# Mutating a minibinder against a YfbU family protein

The target is a YfbU family protein from Pseudomonadota.

Target sequence: MKLSDGEKIIILMLTELHQKLQVDSEMEPDFLRSAIFNDMLWGIRWKYSGIPFSDAEDPEIVREVLDILDMWSCIERSYARLDSSGKESIKQCLGVLGDSPRFQGFDGNNESEYVGTALFLVNELERFVEFKGRGFNCHYPSIDMHRRMLSAFEQLRRKFTSAELSADQLLTILHEQIDPSNREARHST

Starting binder sequence: MNGLGKAIKDIGSNAKDIDYAIKDLKQQAEMAKIPADATKDKKKKKELEDLAKDYLEEVKELEKAKN

Structure prediction before any mutation:
């Protein structure tokens, strides 16, 4: 979805009138304003799926953030269901990074559009509500790590249709975050 | 400093379990060290190492709160 500057101003003024007049509408003024102020206009199509908007592709970053959040949701859920033997085997291989692995977010300084997209998905569109209340700003470069993990995750999902990951599958994915020597060997050429 | 220090403390204070928050902060510190070890930029390296130290300092504060 694209809006001209004039259309944005008109919508913002209409949302203010709706709030002041206490209009009972399915169109939520606070959401529409948030979508405009955060430049998340694709979210309007998601929120109001009953409106026959023109078919438009979401920005590529939205798909990437969705895939990263879906991967981390699966990682956390699968880890929580492991028995103590499976959890201990991951911890022995990965140390601190294998001890209750959690989504830490993105770099708010250099990856701010990823932080903003994740916040909008979770707080405004109420997707992945298990991440609600977390800080999504980890303050360190993260996107290359998430992409390496996602590559391993997608390869496993093609071969296995289970909703939950085994301990060995989790270890394969989580290993992509803590082996910088293998990363340097891959990228040194 | 106030923005980063507040974000670190918000992670710790929003956790329902102090042990869970400690594990989370230790993990954050390790995640910051990975790009710190990879970068050739001495300024960026020091910033990331200082970030890891800030996470571990909050761990110490939470460990005191368990007493």
């Amino acid at each position: 979805m694209k809006l001209s500057d004039g259309e944005k101003i008109i919508i913002l003024m209409l949302t203010e009138l709706h709030q002041k007049l206490q209009v009972d509408s399915e169109m939520e003024p606070d959401f529409l304003r948030s979508a405009i102020f955060n430049d998340m206009l694709w979210g309007i199509r998601w929120k109001y799926s009953g409106i026959p908007f023109s078919d438009a592709e979401d920005p590529e970053i939205v798909r990437e953030v969705l895939d990263i959040l879906d991967m981390w949701s699966c990682i956390e859920r699968s880890y929580a269901r492991l028995d103590s033997s499976g959890k201990e085997s991951i911890k022995q291989c990965l140390g601190v990074l294998g001890d209750s692995p959690r989504f830490q977010g993105f770099d708010g300084n250099n990856e701010s559009e990823y932080v903003g997209t994740a916040l909008f998905l979770v707080n405004e569109l109420e997707r992945f509500v298990e991440f609600k209340g977390r800080g999504f700003n980890c303050h360190y470069p993260s996107i290359d790590m998430h992409r390496r993990m996602l590559s391993a995750f997608e390869q496993l999902r093609r071969k296995f249709t289970s909703a939950e990951l085994s301990a060995d599958q989790l270890l394969t994915i989580l290993h992509e975050q803590i082996d910088p020597s293998n990363r340097e060997a891959r990228h040194s050429t | 400093m106030n923005g980063l220090g507040k974000a670190i403390k918000d992670i710790g204070s929003n956790a329902k379990d102090i042990d869970y928050a400690i594990k989370d902060l230790k993990q954050q510190a390790e995640m910051a060290k990975i790009p710190a070890d990879a970068t050739k930029d001495k300024k960026k390296k020091k910033e990331l190492e200082d970030l890891a130290k800030d996470y571990l300092e909050e761990v110490k504060e939470l460990e005191k709160a368990k007493n």

All structures and changes in binding described here are computed by a model, not measured.

## Trial 1

In the starting binder, the first baseline, Lys23 on helix 2 forms a salt bridge with target Asp99, and Asp24 hydrogen-bonds to target Gln104. What is the expected effect of mutating lysine 23 to glutamate and aspartate 24 to glycine?

Prediction: Essentially none, so the baseline stays. The binder settles into a different pose, where neither new residue keeps a steady contact. The contacts do not explain why this costs so little.

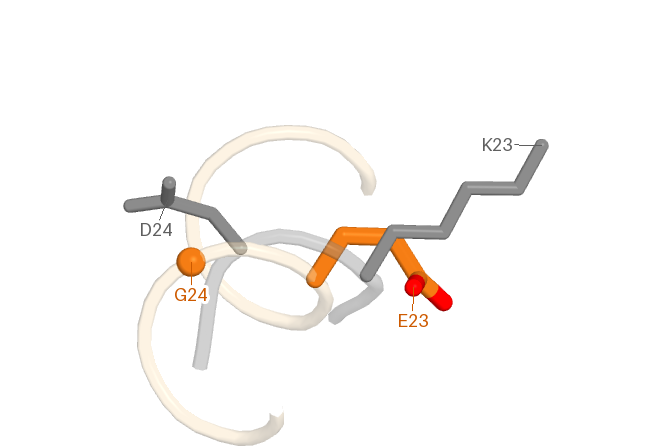
Lysine 23 to glutamate and aspartate 24 to glycine, with the old binder laid onto the new pose; old side chains are gray, new ones orange and target residues blue, though none is near enough to draw here. Only one of the repeated predictions is pictured each time, with dashes for its possible hydrogen bonds; only those that persist from model to model count as bonds in the text.

## Trial 2

Binder Gln27, on helix 2, hydrogen-bonds to target Gln104 and the backbone of Val96 and Arg102. How would glutamine 27 to leucine change the interaction?

Prediction: It would weaken it, and the binder can no longer be placed reliably. Leucine's side chain cannot form hydrogen bonds, so it probably leaves the target's polar groups here without a partner.

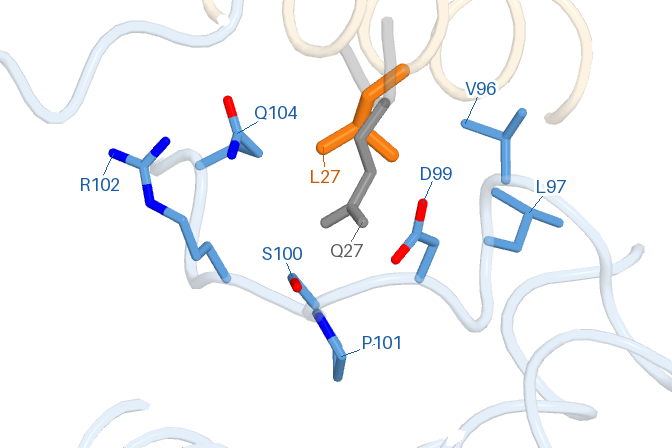
Glutamine 27 to leucine, near target Val96, Arg102 and Gln104.

## Trial 3

Binder Pro35, within helix 2, rests against target Pro141. Is binding increased, decreased or unchanged by proline 35 to asparagine?

Prediction: Greatly increased in the model, and Asn35 joins the baseline. It packs against target Tyr140 as well as Pro141, although binder Leu51 loses Tyr140. Binder Gln27 gains packing with target Val96 and hydrogen bonds to the backbone of Asp99 and Ser100. Proline interrupts a helix's hydrogen bonding, so replacing it may let helix 2 seat better.

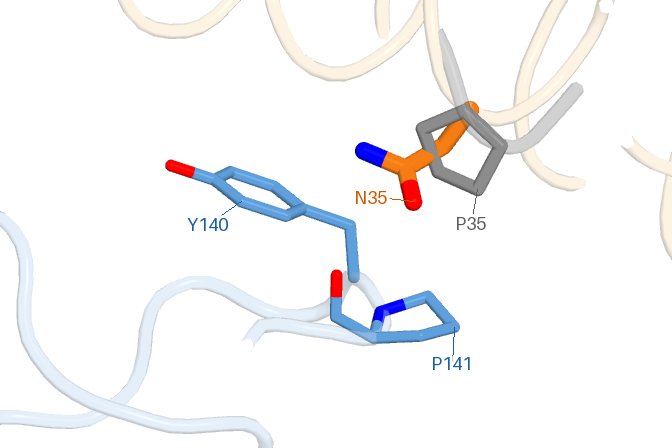
Proline 35 to asparagine, beside target Tyr140 and Pro141.

## Trial 4

On helix 2, binder Asp24 now only grazes target Arg102 and Gln104, while binder Gln28 lies against Gln104. Does mutating aspartate 24 to phenylalanine and glutamine 28 to arginine help, hurt or prove neutral?

Prediction: It hurts modelled binding badly. No dependable pose emerges. Two larger side chains a turn apart may be hard to fit in this baseline, but neither can be blamed individually.

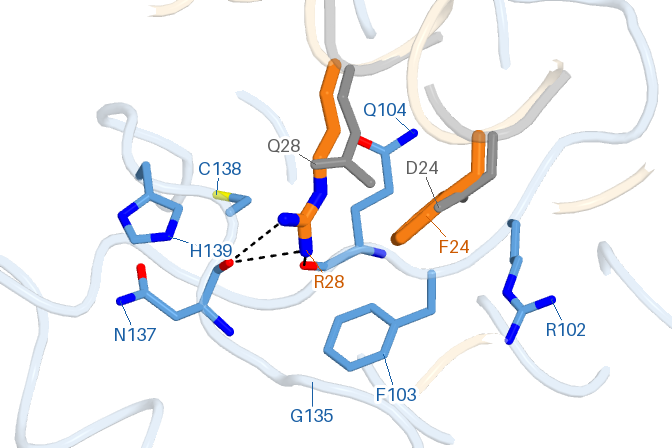
Aspartate 24 to phenylalanine and glutamine 28 to arginine, near target Arg102, Gln104 and Asn137.

## Trial 5

On helix 2, binder Tyr20 has no lasting contact, while Gln27 touches target Val96 and hydrogen-bonds to the backbone of Asp99, Ser100 and Arg102. Would one anticipate weaker binding from tyrosine 20 to aspartate with glutamine 27 to lysine?

Prediction: Yes, much weaker binding is anticipated. Lys27 keeps these contacts except the Arg102 bond, and binder Asn35 and Leu48 come away from target Tyr140. The pair may disturb how the binder sits well beyond the mutated sites.

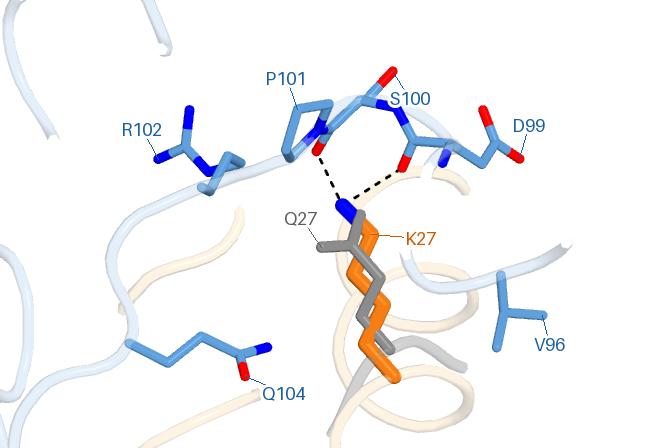
Glutamine 27 to lysine, near target Val96, Asp99, Ser100 and Arg102.

## Trial 6

Binder Asn35 contacts target Tyr140 and Pro141, and Asp37, further along helix 2, brushes target Asn182. Does asparagine 35 to methionine with aspartate 37 to leucine favour binding or disfavour it?

Prediction: The pair is computed to disfavour it. Met35 keeps target Tyr140 but trades Pro141 for Met145, while Leu37 still only brushes Asn182. The leucine probably adds greasy surface without burying it, though either mutation could be responsible.

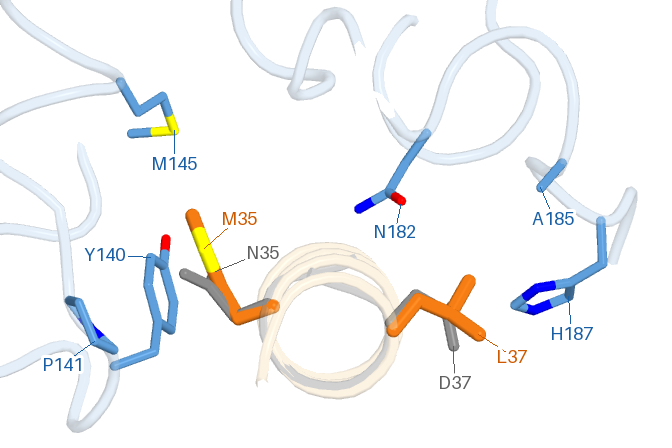
Asparagine 35 to methionine and aspartate 37 to leucine, near target Tyr140, Pro141, Met145 and Asn182.

## Trial 7

Binder Asp37 hardly reaches target Asn182, whereas Leu48, on helix 3, leans on target Tyr140. What effect is expected from aspartate 37 to glutamine with leucine 48 to phenylalanine?

Prediction: They are expected to diminish binding. Gln37 stays peripheral. Phe48 reaches target Tyr140 and Pro141, but binder Asn35 loses Pro141, and binder Lys23 exchanges packing against target Asp99 for a hydrogen bond to Ser100. The larger ring may compete with Asn35 for room.

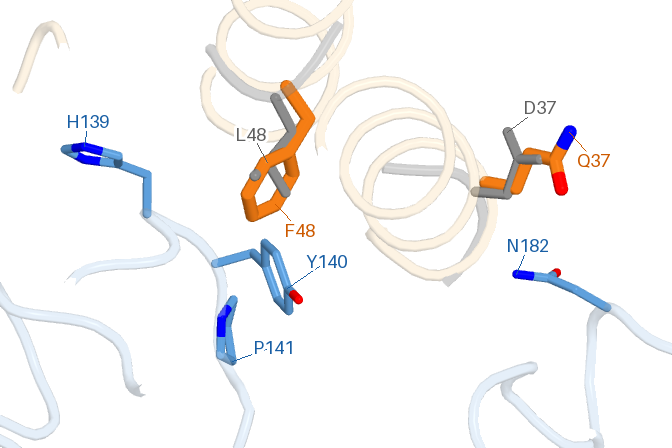
Aspartate 37 to glutamine and leucine 48 to phenylalanine, near target Tyr140, Pro141 and Asn182.

## Trial 8

Binder Met31, on helix 2, nestles among target Leu97, Tyr140, Met145 and Gln177, with binder Asn35 against Tyr140 and Pro141. How would methionine 31 to valine with asparagine 35 to leucine change the interaction?

Prediction: It would weaken it greatly, leaving the pose uncertain. Short, branched valine probably cannot fill the largely hydrophobic space that methionine reaches, although Leu35 may share the cost.

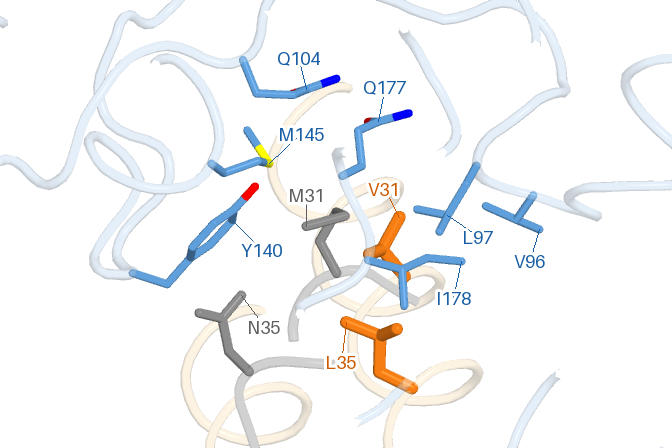
Methionine 31 to valine and asparagine 35 to leucine, near target Leu97, Tyr140, Met145 and Gln177.

## Trial 9

Binder Gln27 hydrogen-bonds to the target loop around Ser100, and Glu30, a turn along helix 2, lies against target Val96 and Leu97. Is binding increased, decreased or unchanged by glutamine 27 to tyrosine with glutamate 30 to arginine?

Prediction: Sharply decreased in the model, which finds no convincing placement. A bulky ring seems unlikely to reproduce glutamine's backbone bonds, and the charge reversal at position 30 may contribute too.

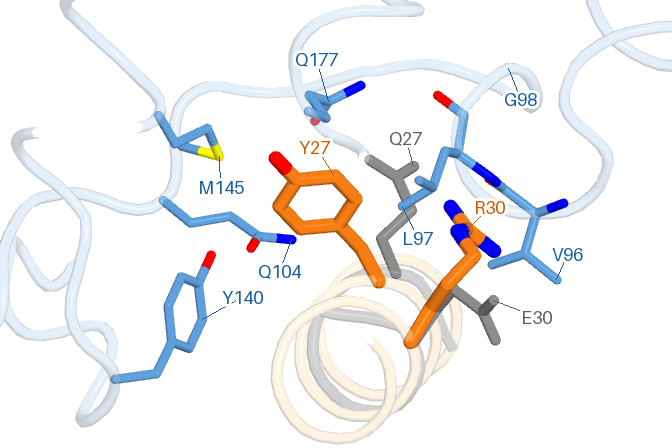
Glutamine 27 to tyrosine and glutamate 30 to arginine, laid onto the baseline's pose near target Val96, Leu97 and Gln104.

## Trial 10

Binder Gln27 holds the backbone of target Asp99, Ser100 and Arg102, while binder Asn35 meets target Tyr140 and Pro141. How does glutamine 27 to lysine with asparagine 35 to leucine rate: helpful, harmful or neutral?

Prediction: Very harmful to computed binding, with no trustworthy pose. Each mutation has already fared badly with another partner, which suggests that the amides suit these sites, though neither substitution is tested alone.

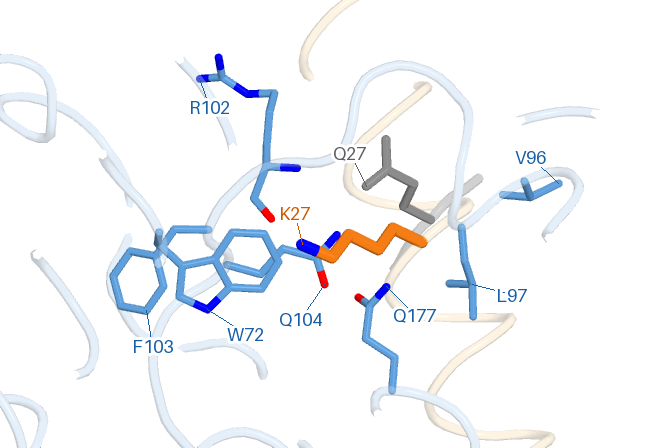
Glutamine 27 to lysine, laid onto the baseline's pose near target Val96, Arg102 and Gln104.

## Trial 11

On binder helix 3, Leu48 touches target Tyr140 and Leu51 touches target His139. Would one anticipate poorer binding from leucine 48 to glutamate with leucine 51 to glutamate?

Prediction: Yes, far poorer binding is anticipated, and the binder's position becomes unclear. Carboxylates are costly to remove from water, so they probably cover these rings less readily than leucines do.

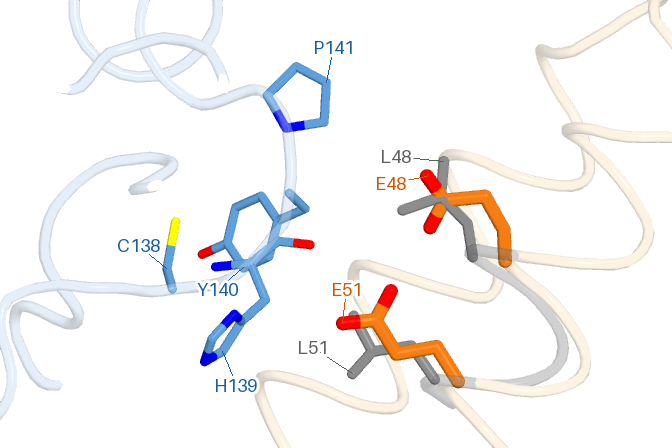
Leucine 48 to glutamate and leucine 51 to glutamate, beside target His139 and Tyr140.

## Trial 12

Binder Tyr20 lacks a steady partner, while Asn35 sits against target Tyr140 and Pro141. Does tyrosine 20 to tryptophan with asparagine 35 to tryptophan favour binding or disfavour it?

Prediction: It strongly disfavours binding in the model, and no reliable pose remains. Tryptophan may be too large for position 35, but its effect cannot be separated from that at position 20.

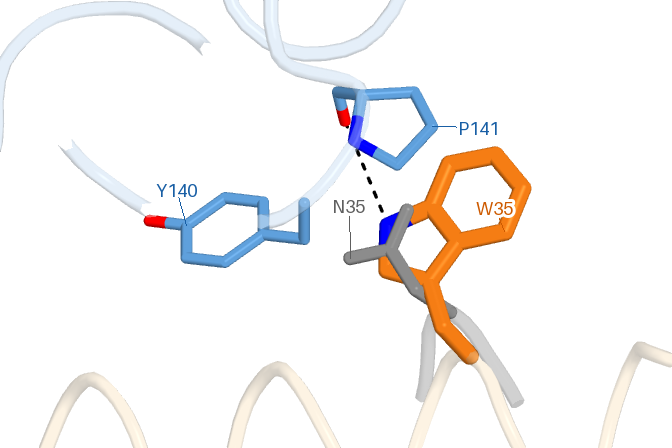
Asparagine 35 to tryptophan, beside target Tyr140 and Pro141.

## Trial 13

Binder Gln28 lies against target Gln104, while Glu57, on binder helix 3, makes no stable contact. What is the expected effect of glutamine 28 to arginine with glutamate 57 to lysine?

Prediction: They are expected to enhance binding, and both enter the baseline. Arg28 still contacts Gln104, and Lys57 remains unengaged. Binder Asp10 gains a hydrogen bond to target His139 and binder Ser13 a backbone-to-backbone bond with target Gly133, while Gln27 loses its bond to target Arg102. A shift in seating or the added positive charge could be responsible. Arg28 is evidently tolerated here, despite trial 4.

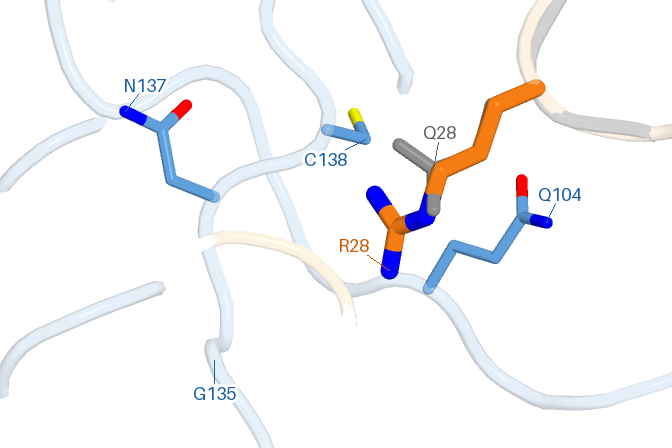
Glutamine 28 to arginine, near target Gln104, Gly135, Asn137 and Cys138.

## Trial 14

Binder Ala38, late in helix 2, touches target Asp179. How would alanine 38 to asparagine change the interaction?

Prediction: It likely wouldn't change it much, so the baseline keeps alanine. Asn38 retains Asp179 and hydrogen-bonds to target Asn182, and binder Ser13 adds a bond to the backbone of target Gly133. Such bonds may merely replace bonds to water.

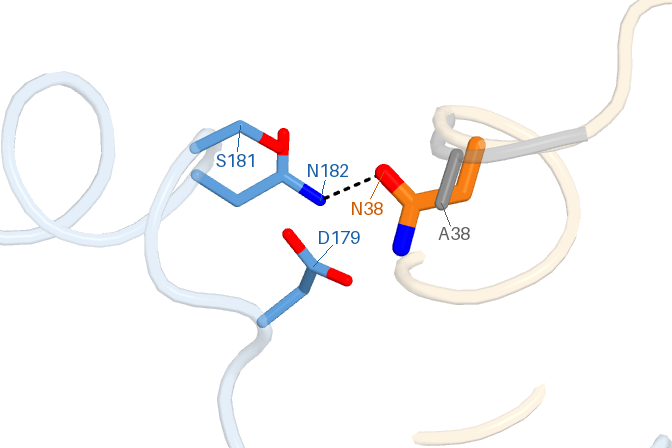
Alanine 38 to asparagine, near target Asp179, Ser181 and Asn182.

## Trial 15

Binder Asn14, in the loop after helix 1, skims target Arg102 and Arg134. Is binding increased, decreased or unchanged by asparagine 14 to lysine?

Prediction: About unchanged in the model, and the mutation is not kept. Lys14 only grazes target Gly133. Binder Asp10 and Ser13 lose their hydrogen bonds, while binder Leu4 meets target His139, and Gln27 and Arg28 bond to the backbone of target Arg102 and Gly135, respectively. Gains and losses plausibly cancel.

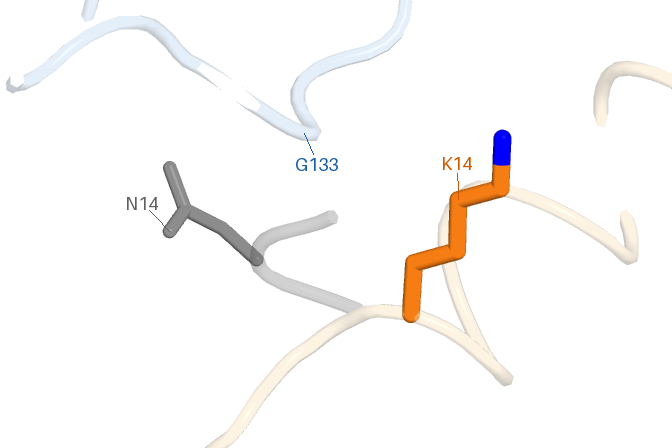
Asparagine 14 to lysine near target Gly133, with the old binder laid onto the new pose.

## Trial 16

Binder Asp24 now forms a salt bridge with target Arg102 and a hydrogen bond to Gln104. Binder Ile34, also on helix 2, touches target Ile178 and bonds through its backbone to Asn182. Does aspartate 24 to phenylalanine with isoleucine 34 to leucine help, hurt or prove neutral?

Prediction: It helps modelled binding, and both mutations join the baseline. Phe24 packs against target Arg102, Gln104 and Arg134, its backbone bonding to Gln104, while Leu34 keeps isoleucine's contacts. Binder Ile11, Gln27 and Arg28 gain hydrogen bonds to the backbone of target Gly135, Arg102 and Gln104, respectively, and binder Asp10 loses target His139.

Broad ring packing may outweigh the lost salt bridge, but Phe24 cannot take sole credit. It fares badly with Arg28 in trial 4, without Leu34 and Lys57, so context appears to matter.

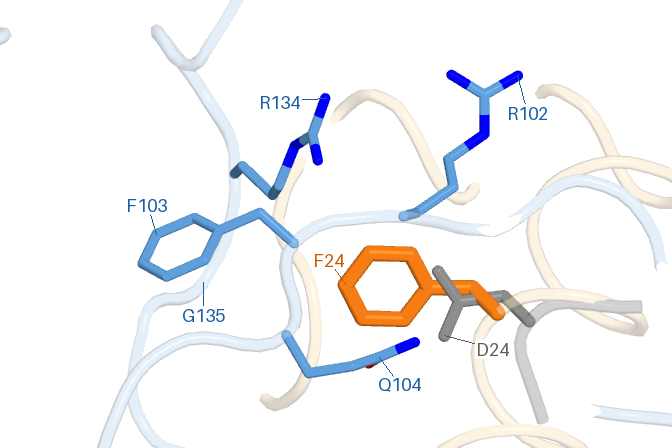
Aspartate 24 to phenylalanine, near target Arg102, Gln104 and Arg134.

## Trial 17

Binder Phe24 lies against target Arg102, Gln104 and Arg134, and binder Leu51 against target His139 and Tyr140. Would one anticipate weaker binding from phenylalanine 24 to leucine with leucine 51 to methionine?

Prediction: Yes, weaker binding is anticipated. Leu24 loses Arg134 and the backbone bond to Gln104, and Met51 loses Tyr140. Binder Ile11 and Ser13 lose their backbone bonds, and Gln27 its bond to target Arg102. New contacts from binder Tyr20 to Arg102 and binder Leu34 to target Asn182 apparently do not compensate. Leucine may be too small to span the arginines, though Met51 could also matter.

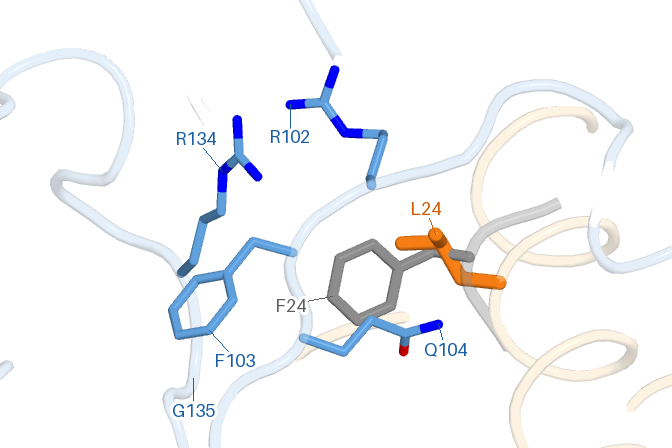
Phenylalanine 24 to leucine, near target Arg102, Gln104 and Arg134.

## What this target wants

The best design is that of trial 16, predicted to bind far better than the start. It carries Phe24, Arg28, Leu34, Asn35 and Lys57.

Final sequence: MNGLGKAIKDIGSNAKDIDYAIKFLKQRAEMAKLNADATKDKKKKKELEDLAKDYLKEVKELEKAKN

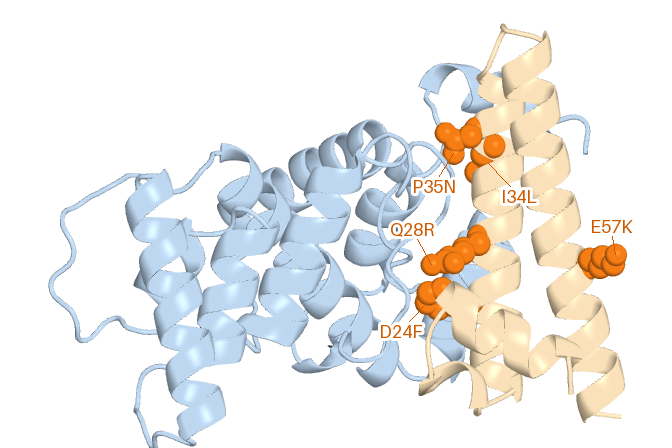
The final complex, with the target pale blue, the binder pale orange and side chains that differ from the start as orange spheres.

The predictions favour an interface carried by binder helix 2. Glutamine at 27 hydrogen-bonds to the backbone of the target loop around Ser100, and methionine at 31 reaches among target Leu97, Tyr140 and Met145. Asparagine in place of proline at 35, beside Tyr140, is the only gain traced to a single mutation. Phenylalanine at 24 and arginine at 28 engage the loops around target Gln104 and Gly135, and are favoured together when Leu34 and Lys57 accompany them. On helix 3, leucines at 48 and 51 cover target Tyr140 and His139.

The predictions argue against replacing binder Gln27 or keeping Pro35. On the less certain evidence of paired mutations, they also discourage shortening Met31, large hydrophobic residues at 35, a ring at 48 and negative charge at 48 and 51. Extra hydrogen bonds at the edge, as at position 38, bring no clear predicted gain.